# A nanobody against an acidic helical face of acyl carrier protein

How do you cover a small nonpolar patch when carboxylates crowd its edges? Burying hydrophobic side chains pays, but stripping water from the acids beside them costs energy unless the binder supplies polar partners. That is the problem posed by this largely helical site on an acyl carrier protein from Enterobacteriaceae.

The target sequence is: MLDTTEQRIYELIKPWCGRSWLTRRAPELTGETSLNITLKMDPEDTAELLVTLFSEFGLNPDDVDLSVYYPRRRGQEIPLTIDMLVSSVRSGKWLYK

The starting nanobody, of 122 residues, is: DVQLVESGGGLVQAGGSLRLSCAASGFTFSVILAYWGRQAPGKGREWVSGIVVRGGYAAYASSVKGRFTISRDNAKNTLYLQMNNLKPEDTALYYCARFEYDEDDAYVLQYWGQGTQVTVSS

Co-folded model of the target and the binder:
Amino acid sequence: MLDTTEQRIYELIKPWCGRSWLTRRAPELTGETSLNITLKMDPEDTAELLVTLFSEFGLNPDDVDLSVYYPRRRGQEIPLTIDMLVSSVRSGKWLYK
Amino acid sequence: DVQLVESGGGLVQAGGSLRLSCAASGFTFSVILAYWGRQAPGKGREWVSGIVVRGGYAAYASSVKGRFTISRDNAKNTLYLQMNNLKPEDTALYYCARFEYDEDDAYVLQYWGQGTQVTVSS
């Protein structure tokens, strides 16, 4: 069950989702969907989304260390998931690295 | 590596204005997010304003919205913060920072300046 806050977060993320050229469908979004790994958003898109979302909900985008989610070495990235965004918005601060 | 150097701070009376600059020198990748933070004595760091370079989208902390304006001169690789109607509570060390993106290796780097002092007297 999505509350109004969670629903708004999904609405803000949807425009950044691509469509599969094979299926012509956007991927299904769940709390486990990650911006950097599942959606493969580049860092510019992620930065714009985070600044937009955090400005709407009164969070500080400076608290997010983008280099954790886009590190130099492949395989070391931590997933930046929708659940992380929802939990942080509900708490009123960024809860992660 | 890029080096960020802030300037434009100083002493100003309440109601006054200052314009901060953050000049970048050295090698830069693609700048994705450039922002200002501040730190008052005895307090934690506070985010002030940021600009997403690829769209020019600017965001502001609620405490400065309507009074401060962020802008960037891409040709000079310089970030600005115009601060109007300054208040004593704006007194802080103001620093710039940015995230850069190495497109070839697909990773993000973060850089910080050392800051410039702004003091607003009543």

Every structure and outcome here is a computed prediction, and none has been measured. Residues are numbered sequentially along each chain, without an antibody numbering scheme. All edits are in the binder, and each design is made from the running best and compared with it.

## CDR1 and CDR2 along the helix

The first design combines L33E in CDR1 with Y57F in CDR2. The binder's Leu33 rests on target Val51, and its Tyr57 lies against target Val51 and Thr52. The predicted interaction loses a great deal of strength against the running best. No reliable pose emerges, so there are no new contacts to read. A carboxylate beside a valine on an acidic surface looks costlier than a missing hydroxyl, but this pair cannot separate the two.

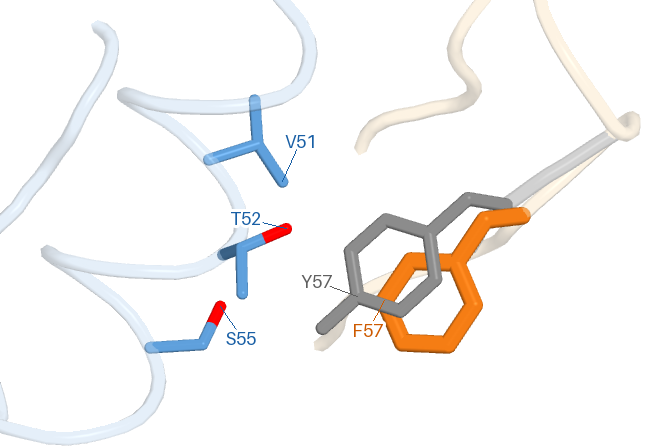
Y57F, laid onto the earlier design's pose, with the old side chain gray, the new one orange and target Val51, Thr52 and Ser55 blue. In every panel, a dashed line is a polar contact in that particular model; the text goes by what most predictions agree on, which may be fewer bonds.

Next, V52R replaces a CDR2 valine that sits against target Glu48 and Val51. The computed verdict is a large loss. Again the binder cannot be placed with confidence. Arginine has the charge for this surface, but it may be too long for the space that valine occupies.

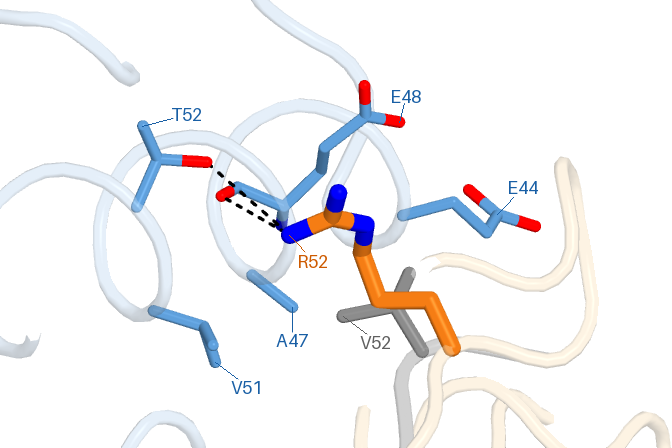
V52R, with target Glu44, Ala47, Glu48, Val51 and Thr52.

I32K changes the CDR1 isoleucine that leans on target Pro43 and Glu44. Relative to the running best, it is predicted to be very detrimental to binding. With no dependable pose, I can only infer that a branched hydrocarbon against the proline ring is worth more than a possible ion pair with the glutamate. The starting design remains the running best.

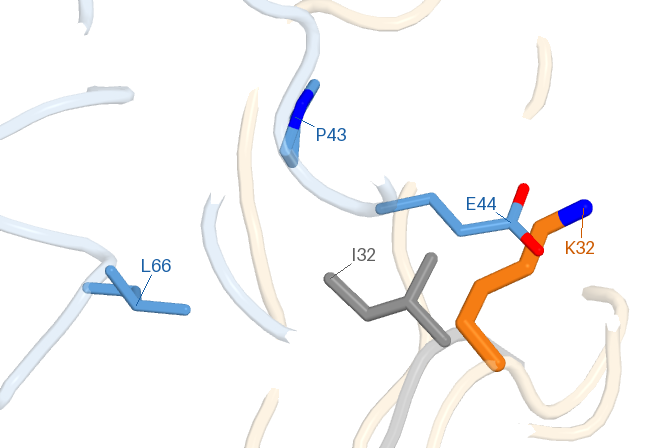
I32K, with target Pro43, Glu44 and Leu66.

## CDR3 over the nonpolar patch

Y101V shortens the CDR3 tyrosine that touches target Pro43. In the prediction it appears inconsequential for binding, and it is not kept. Valine still reaches the proline, which suggests that this contact needs neither the aromatic ring nor its hydroxyl.

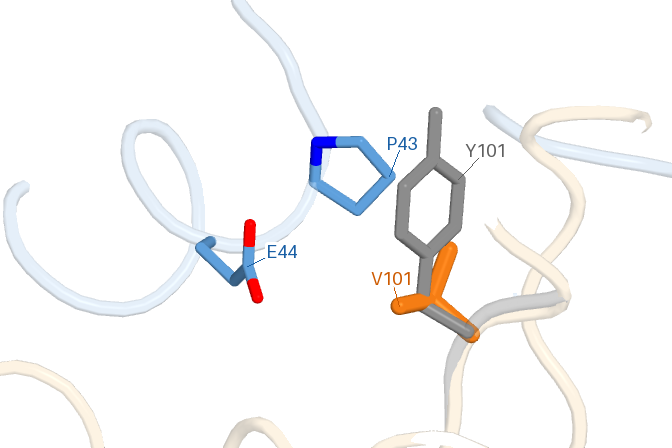
Y101V, with target Pro43 and Glu44.

F99W enlarges the CDR3 phenylalanine that rests on target Leu66. For the modelled complex, this is a strongly affinity-enhancing change, and it is carried forward. The indole keeps Leu66 and also reaches target Ala47 and Pro61, so it probably fills a nonpolar hollow that the phenyl ring leaves partly empty.

The surroundings adjust too. The binder's Tyr95 meets target Asp62, its Gln110 gains a hydrogen bond to the backbone of target Val64, and its Tyr57 gains one to target Thr52. Binder Val108 gives up its backbone hydrogen bond with target Tyr70.

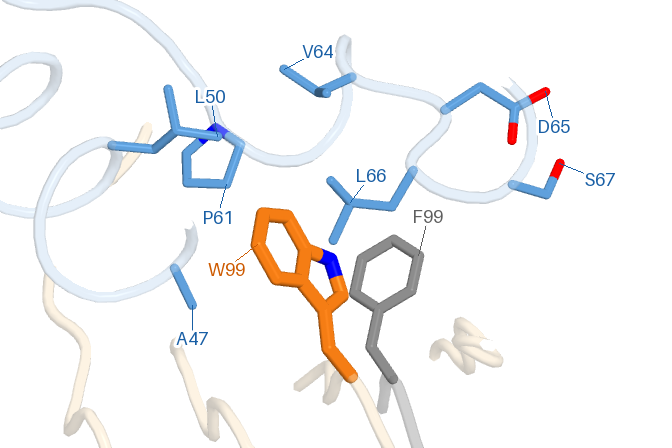
F99W, with target residues including Ala47, Leu50, Pro61 and Leu66.

## Polar positions in CDR2 and CDR3

G55N in CDR2 and E100D in CDR3 come together, at positions that make no lasting contact with the target. All told, the variant is predicted to bind more strongly, and both edits join F99W in the running best. The binder's Asn55 now hydrogen bonds to target Glu48, while its Asp100 still has no steady partner. Target Val51 loses binder Val52 and picks up binder Tyr57 and Ala59. The new hydrogen bond is a tempting explanation, but neither edit is tested alone.

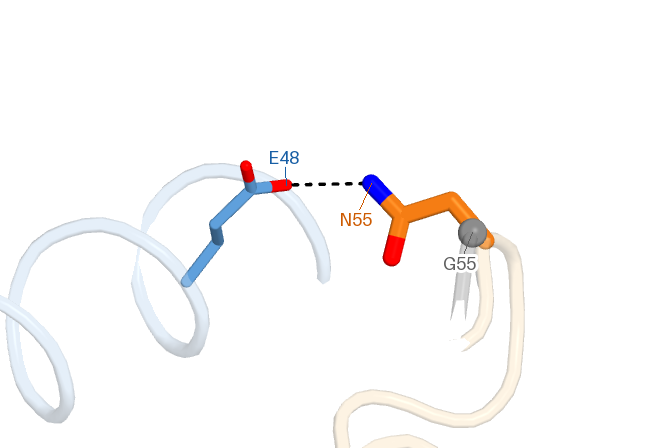
G55N, with target Glu48.

Q110W replaces the CDR3 glutamine that hydrogen bonds to the backbone of target Val64 and Leu66. The modelled interaction is far weaker than that of the running best. Tryptophan lies against target Asp62, Val64 and Asp65, but the glutamine's hydrogen bonds are gone. An amide can both donate to and accept from an exposed backbone, and extra bulk is apparently no substitute.

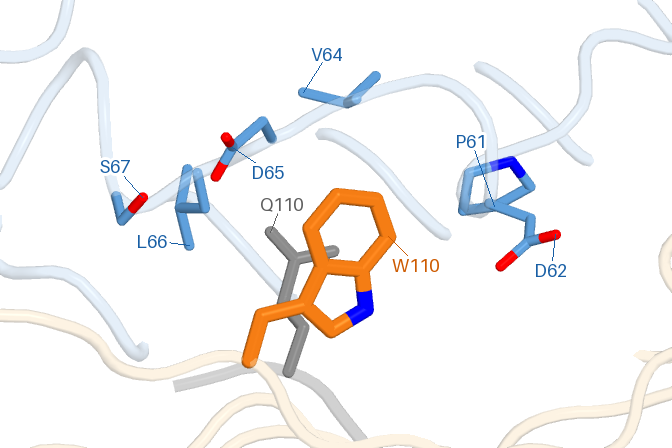
Q110W, with target residues including Asp62, Val64, Asp65 and Leu66.

D104E lengthens a CDR3 aspartate that has no persistent partner on the target. The predicted verdict is neutral, and the aspartate stays. Glutamate finds no partner either, so the same charge presumably just sits a little farther out in solvent.

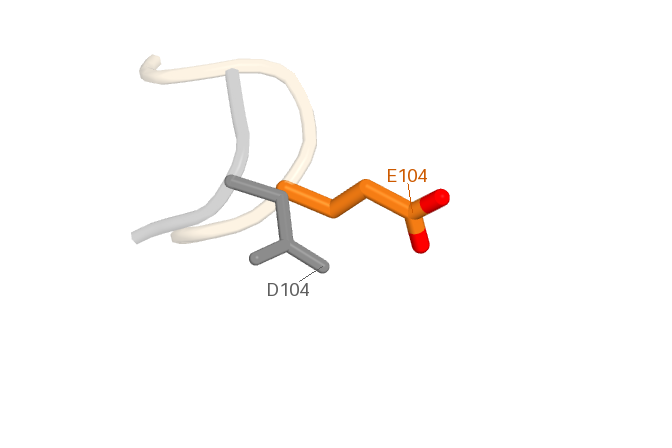
D104E, with no target residue near enough to be drawn.

## Nonpolar contacts from CDR1 and CDR3

L33V and Y101P alter the leucine on target Val51 and the tyrosine on target Pro43. The pair is expected to be very detrimental to binding relative to the running best. The binder's Val33 touches target Ala47 and Val51, but its Pro101 makes no steady contact, and its Ile32 also leaves target Pro43. Proline may distort CDR3, or the shorter valine may change how CDR1 seats; either edit could be responsible.

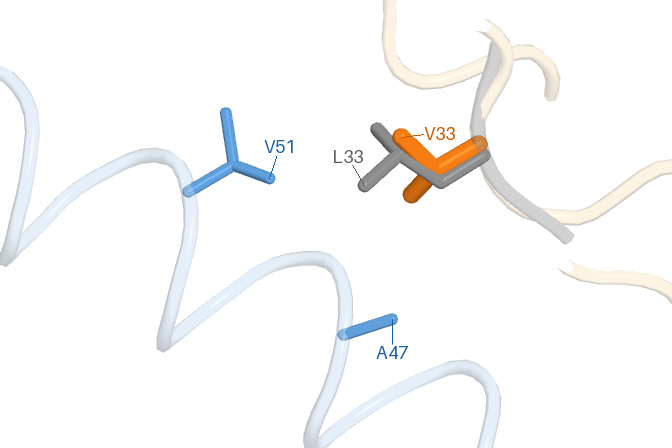
L33V, with target Ala47 and Val51.

Y101L, on its own, puts leucine in place of the same tyrosine over target Pro43. It appears to make no real difference to predicted binding, and tyrosine is retained. Leucine keeps the proline contact, as valine does. The binder's Asp102 and Asp104 gain salt bridges to target Arg72 without evident benefit, perhaps because ion pairs exposed to water are worth little.

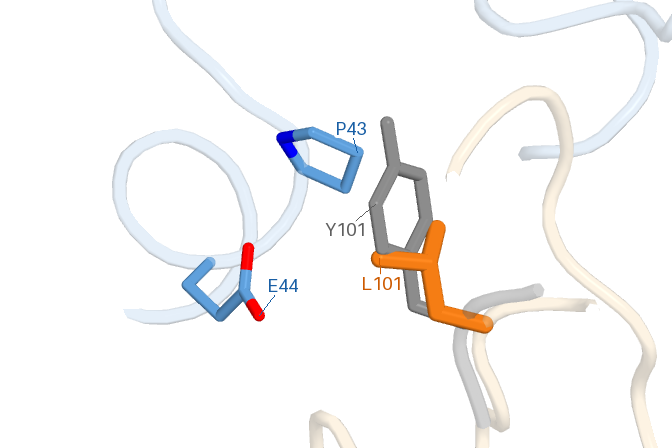
Y101L, with target Pro43 and Glu44.

W99L is paired with Y101I. In the running best, the tryptophan spans target Ala47, Leu50, Pro61 and Leu66, while the tyrosine touches target Pro43. In the computed complex this is an affinity-reducing change. Isoleucine holds on to the proline, but leucine reaches only target Leu66. Since other aliphatic residues are tolerated at binder position 101, the underfilled hollow is the likelier cause, although Y101I is not tested alone.

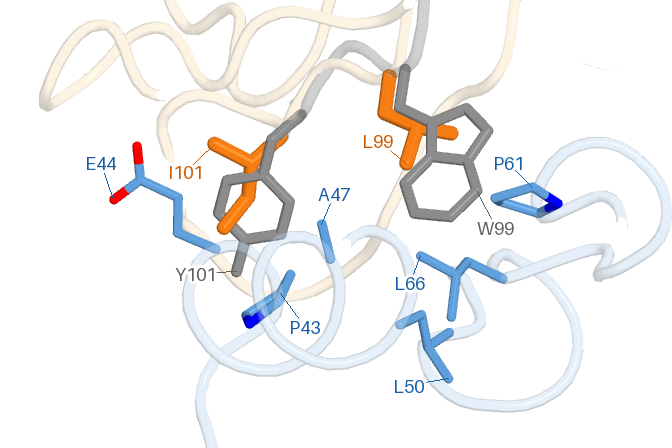
W99L and Y101I, with target Pro43, Glu44, Ala47, Leu50, Pro61 and Leu66.

## The charged rim

R54M comes with Y101L. The CDR2 arginine forms salt bridges with target Asp42 and Asp45 and lies along Glu44, while the tyrosine sits on target Pro43. Taken together, the edits give a variant predicted to bind far more weakly. Methionine only grazes target Glu48, and binder Tyr57 loses its hold on the helix, though leucine keeps the proline contact. Because Y101L alone is neutral, the loss points to R54M, probably through leaving the aspartates without a countercharge.

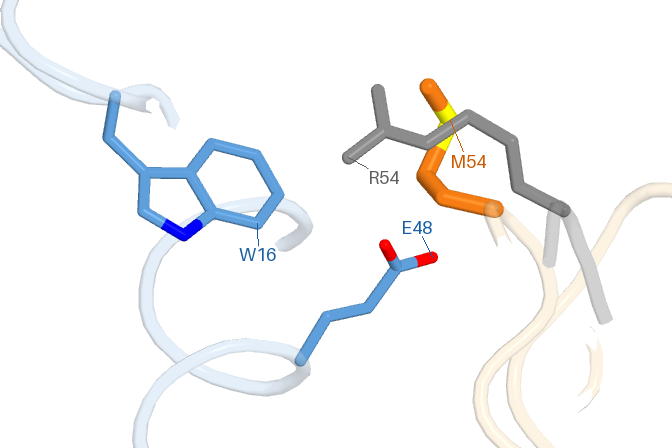
R54M, with the old binder laid onto the new pose, beside target Trp16 and Glu48.

Y35H and V52T change a CDR1 tyrosine, which covers target Pro61 and Asp62 and hydrogen bonds to the latter, and the valine against target Glu48. The predicted interaction loses much of its strength against the running best. Histidine preserves the hydrogen bond but misses the proline, and threonine still touches the glutamate. Target Asp62 also loses its salbridge partner, binder Arg45, and its packing against binder Tyr95. A smaller ring may loosen this whole cluster, though the more polar threonine could contribute as well.

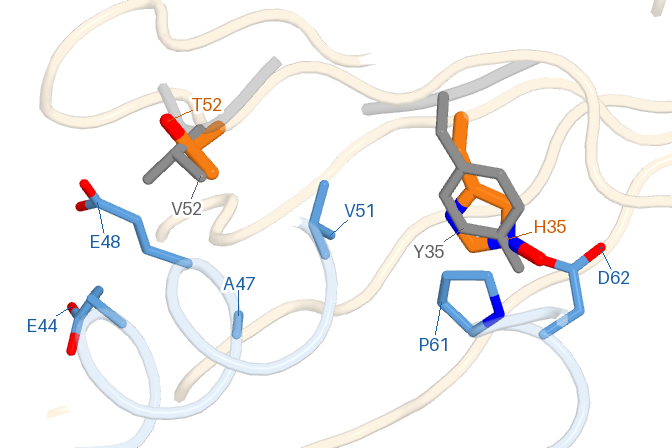
Y35H and V52T, with target residues including Glu48, Val51, Pro61 and Asp62.

F29L and D105E involve a CDR1 phenylalanine with no regular target contact and a CDR3 aspartate paired with target Arg72. The computed verdict is neutral, and neither edit is kept. Leucine makes no steady contact either, and glutamate maintains the salt bridge, so the target probably sees much the same chemistry as before.

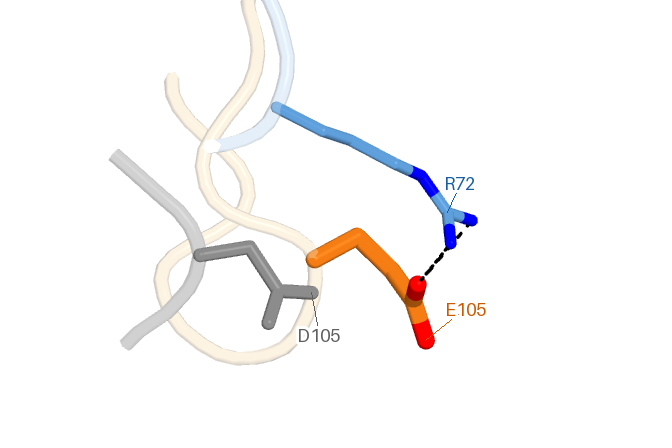
D105E, with target Arg72.

## CDR2 against the middle of the helix

Y57F now comes alone, removing the hydroxyl from a tyrosine that lies on target Glu48 and Val51 and hydrogen bonds to Thr52. Relative to the running best, it is predicted to be neutral for binding, and it is not adopted. Phenylalanine keeps the packing without the hydrogen bond, so the hydroxyl seems dispensable. This casts suspicion on L33E in the first design, although the background there is different.

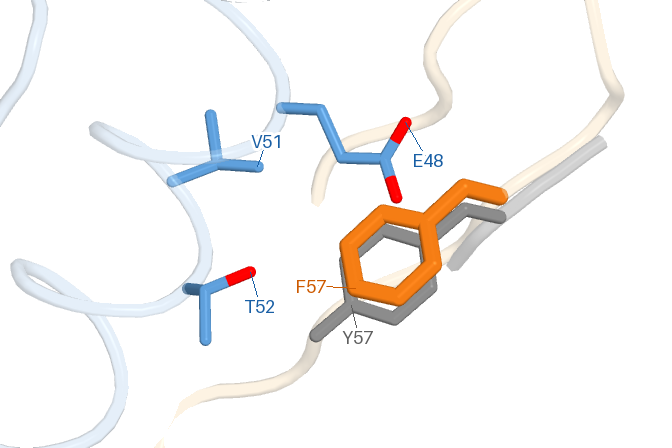
Y57F, with target Glu48, Val51 and Thr52.

V52R returns on the present running best, where the valine touches target Glu48. In the model it appears detrimental to binding. This time there is a pose to inspect: the binder's Arg52 forms salt bridges with target Glu44, Asp45 and Glu48, while its Arg54 abandons target Asp42 and Asp45 for Glu44. Binder Tyr35 also slips off target Pro61. The long side chain seems to win its ion pairs by upsetting contacts that are worth more.

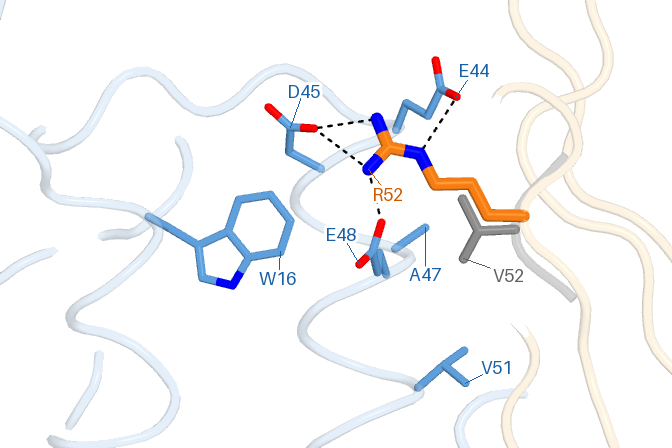
V52R, with target residues including Glu44, Asp45, Glu48 and Val51.

## The base of CDR3 and the CDR2 loop

W99Y puts a phenol in place of the indole that spans target Ala47, Leu50, Pro61 and Leu66. For the modelled complex, this is a strongly affinity-reducing change. Tyrosine hydrogen bonds to the backbone of target Val64 and Leu66, but packs against Leu66 alone. Phenylalanine and leucine have the same limited reach, which suggests that filling the hollow matters most here and that added hydrogen bonds do not make up for it.

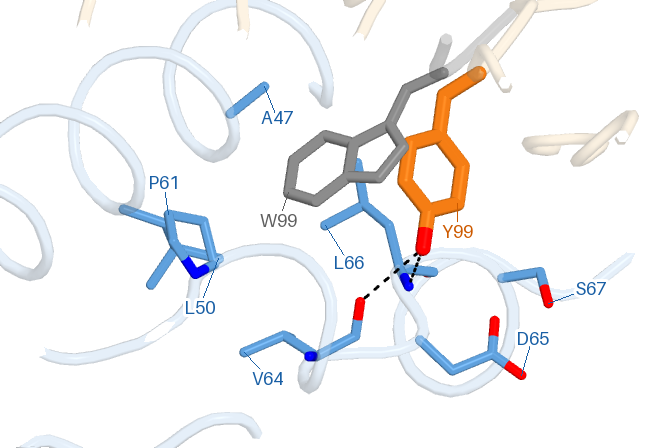
W99Y, with target residues including Ala47, Leu50, Pro61, Val64 and Leu66.

Y57P and Q110Y replace the tyrosine on target Glu48, Val51 and Thr52 and the glutamine bonded to the backbone of target Val64 and Leu66. Overall, the variant is expected to bind far more weakly. Proline has no stable contact, the new tyrosine merely brushes target Asp62, and binder Arg45 lets go of target Asn60 and Asp62. Both edits remove interactions, so the blame cannot be divided, though the result agrees with the earlier cost of replacing this glutamine.

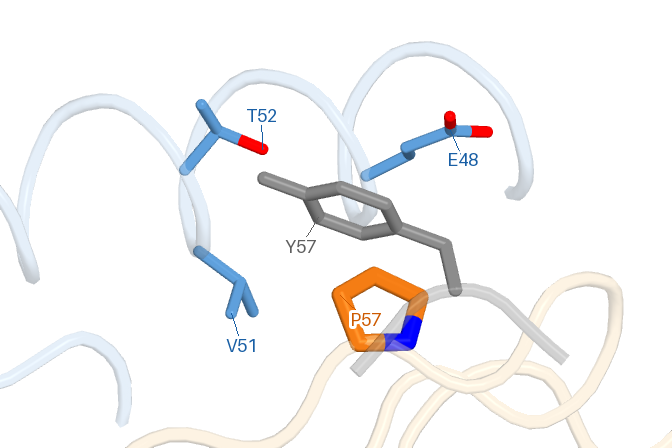
Y57P, with target Glu48, Val51 and Thr52.

R54L and Y101I exchange the arginine that bridges target Asp42 and Asp45 and the tyrosine on target Pro43 for aliphatic residues. The predicted interaction loses strength against the running best. Isoleucine keeps the proline contact, but leucine finds no lasting partner, and binder Tyr57 and Ala59 come away from target Val51. As with methionine at this position, the missing salt bridges are the probable cause. The contacts do not clearly explain why the penalty is smaller here.

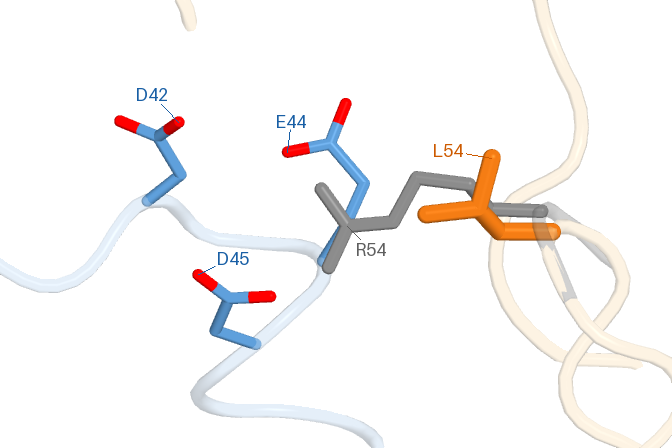
R54L, with target Asp42, Glu44 and Asp45.

## The interface as a whole

The best design overall carries F99W, G55N and E100D. It is predicted to bind far better than the starting nanobody, with moderate confidence in the modelled interface.

Its sequence is: DVQLVESGGGLVQAGGSLRLSCAASGFTFSVILAYWGRQAPGKGREWVSGIVVRNGYAAYASSVKGRFTISRDNAKNTLYLQMNNLKPEDTALYYCARWDYDEDDAYVLQYWGQGTQVTVSS

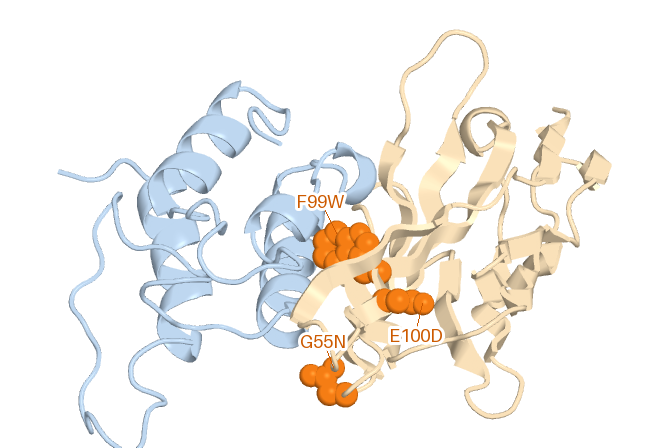
The final complex, with the target pale blue, the binder pale orange and the side chains changed by G55N, F99W and E100D as orange spheres.

The predictions favor a binder that fills the nonpolar centre and meets the rim with well-placed polar groups. The clearest preference is for tryptophan at binder position 99, reaching across target Ala47, Leu50, Pro61 and Leu66. Around it they favor glutamine at 110 for the backbone of target Val64 and Leu66, and arginine at 54 for target Asp42 and Asp45. Along the helix, nonpolar side chains are preferred, with isoleucine at binder position 32 and a compact valine at 52.

Paired edits give more tentative support to the binder's Leu33 on target Val51, its Asn55 beside target Glu48, and its Tyr35 over target Pro61 and Asp62. That aspartate is also engaged by the binder's framework Arg45, Tyr95 and Trp112, which are never edited. There is more freedom elsewhere: binder position 57 accepts tyrosine or phenylalanine, 101 accepts tyrosine, valine or leucine, and conservative edits at 29, 104 and 105 change little.

The predictions argue against smaller residues at binder position 99, aromatic bulk at 110, nonpolar replacements at 54 and, less certainly, an acid at 33 or proline at 57 or 101. They also warn against adding positive charge simply because the target is acidic. A cation is favored at 54, where it reaches the aspartates on the rim, and disfavored at 32 and 52, where it replaces close nonpolar packing.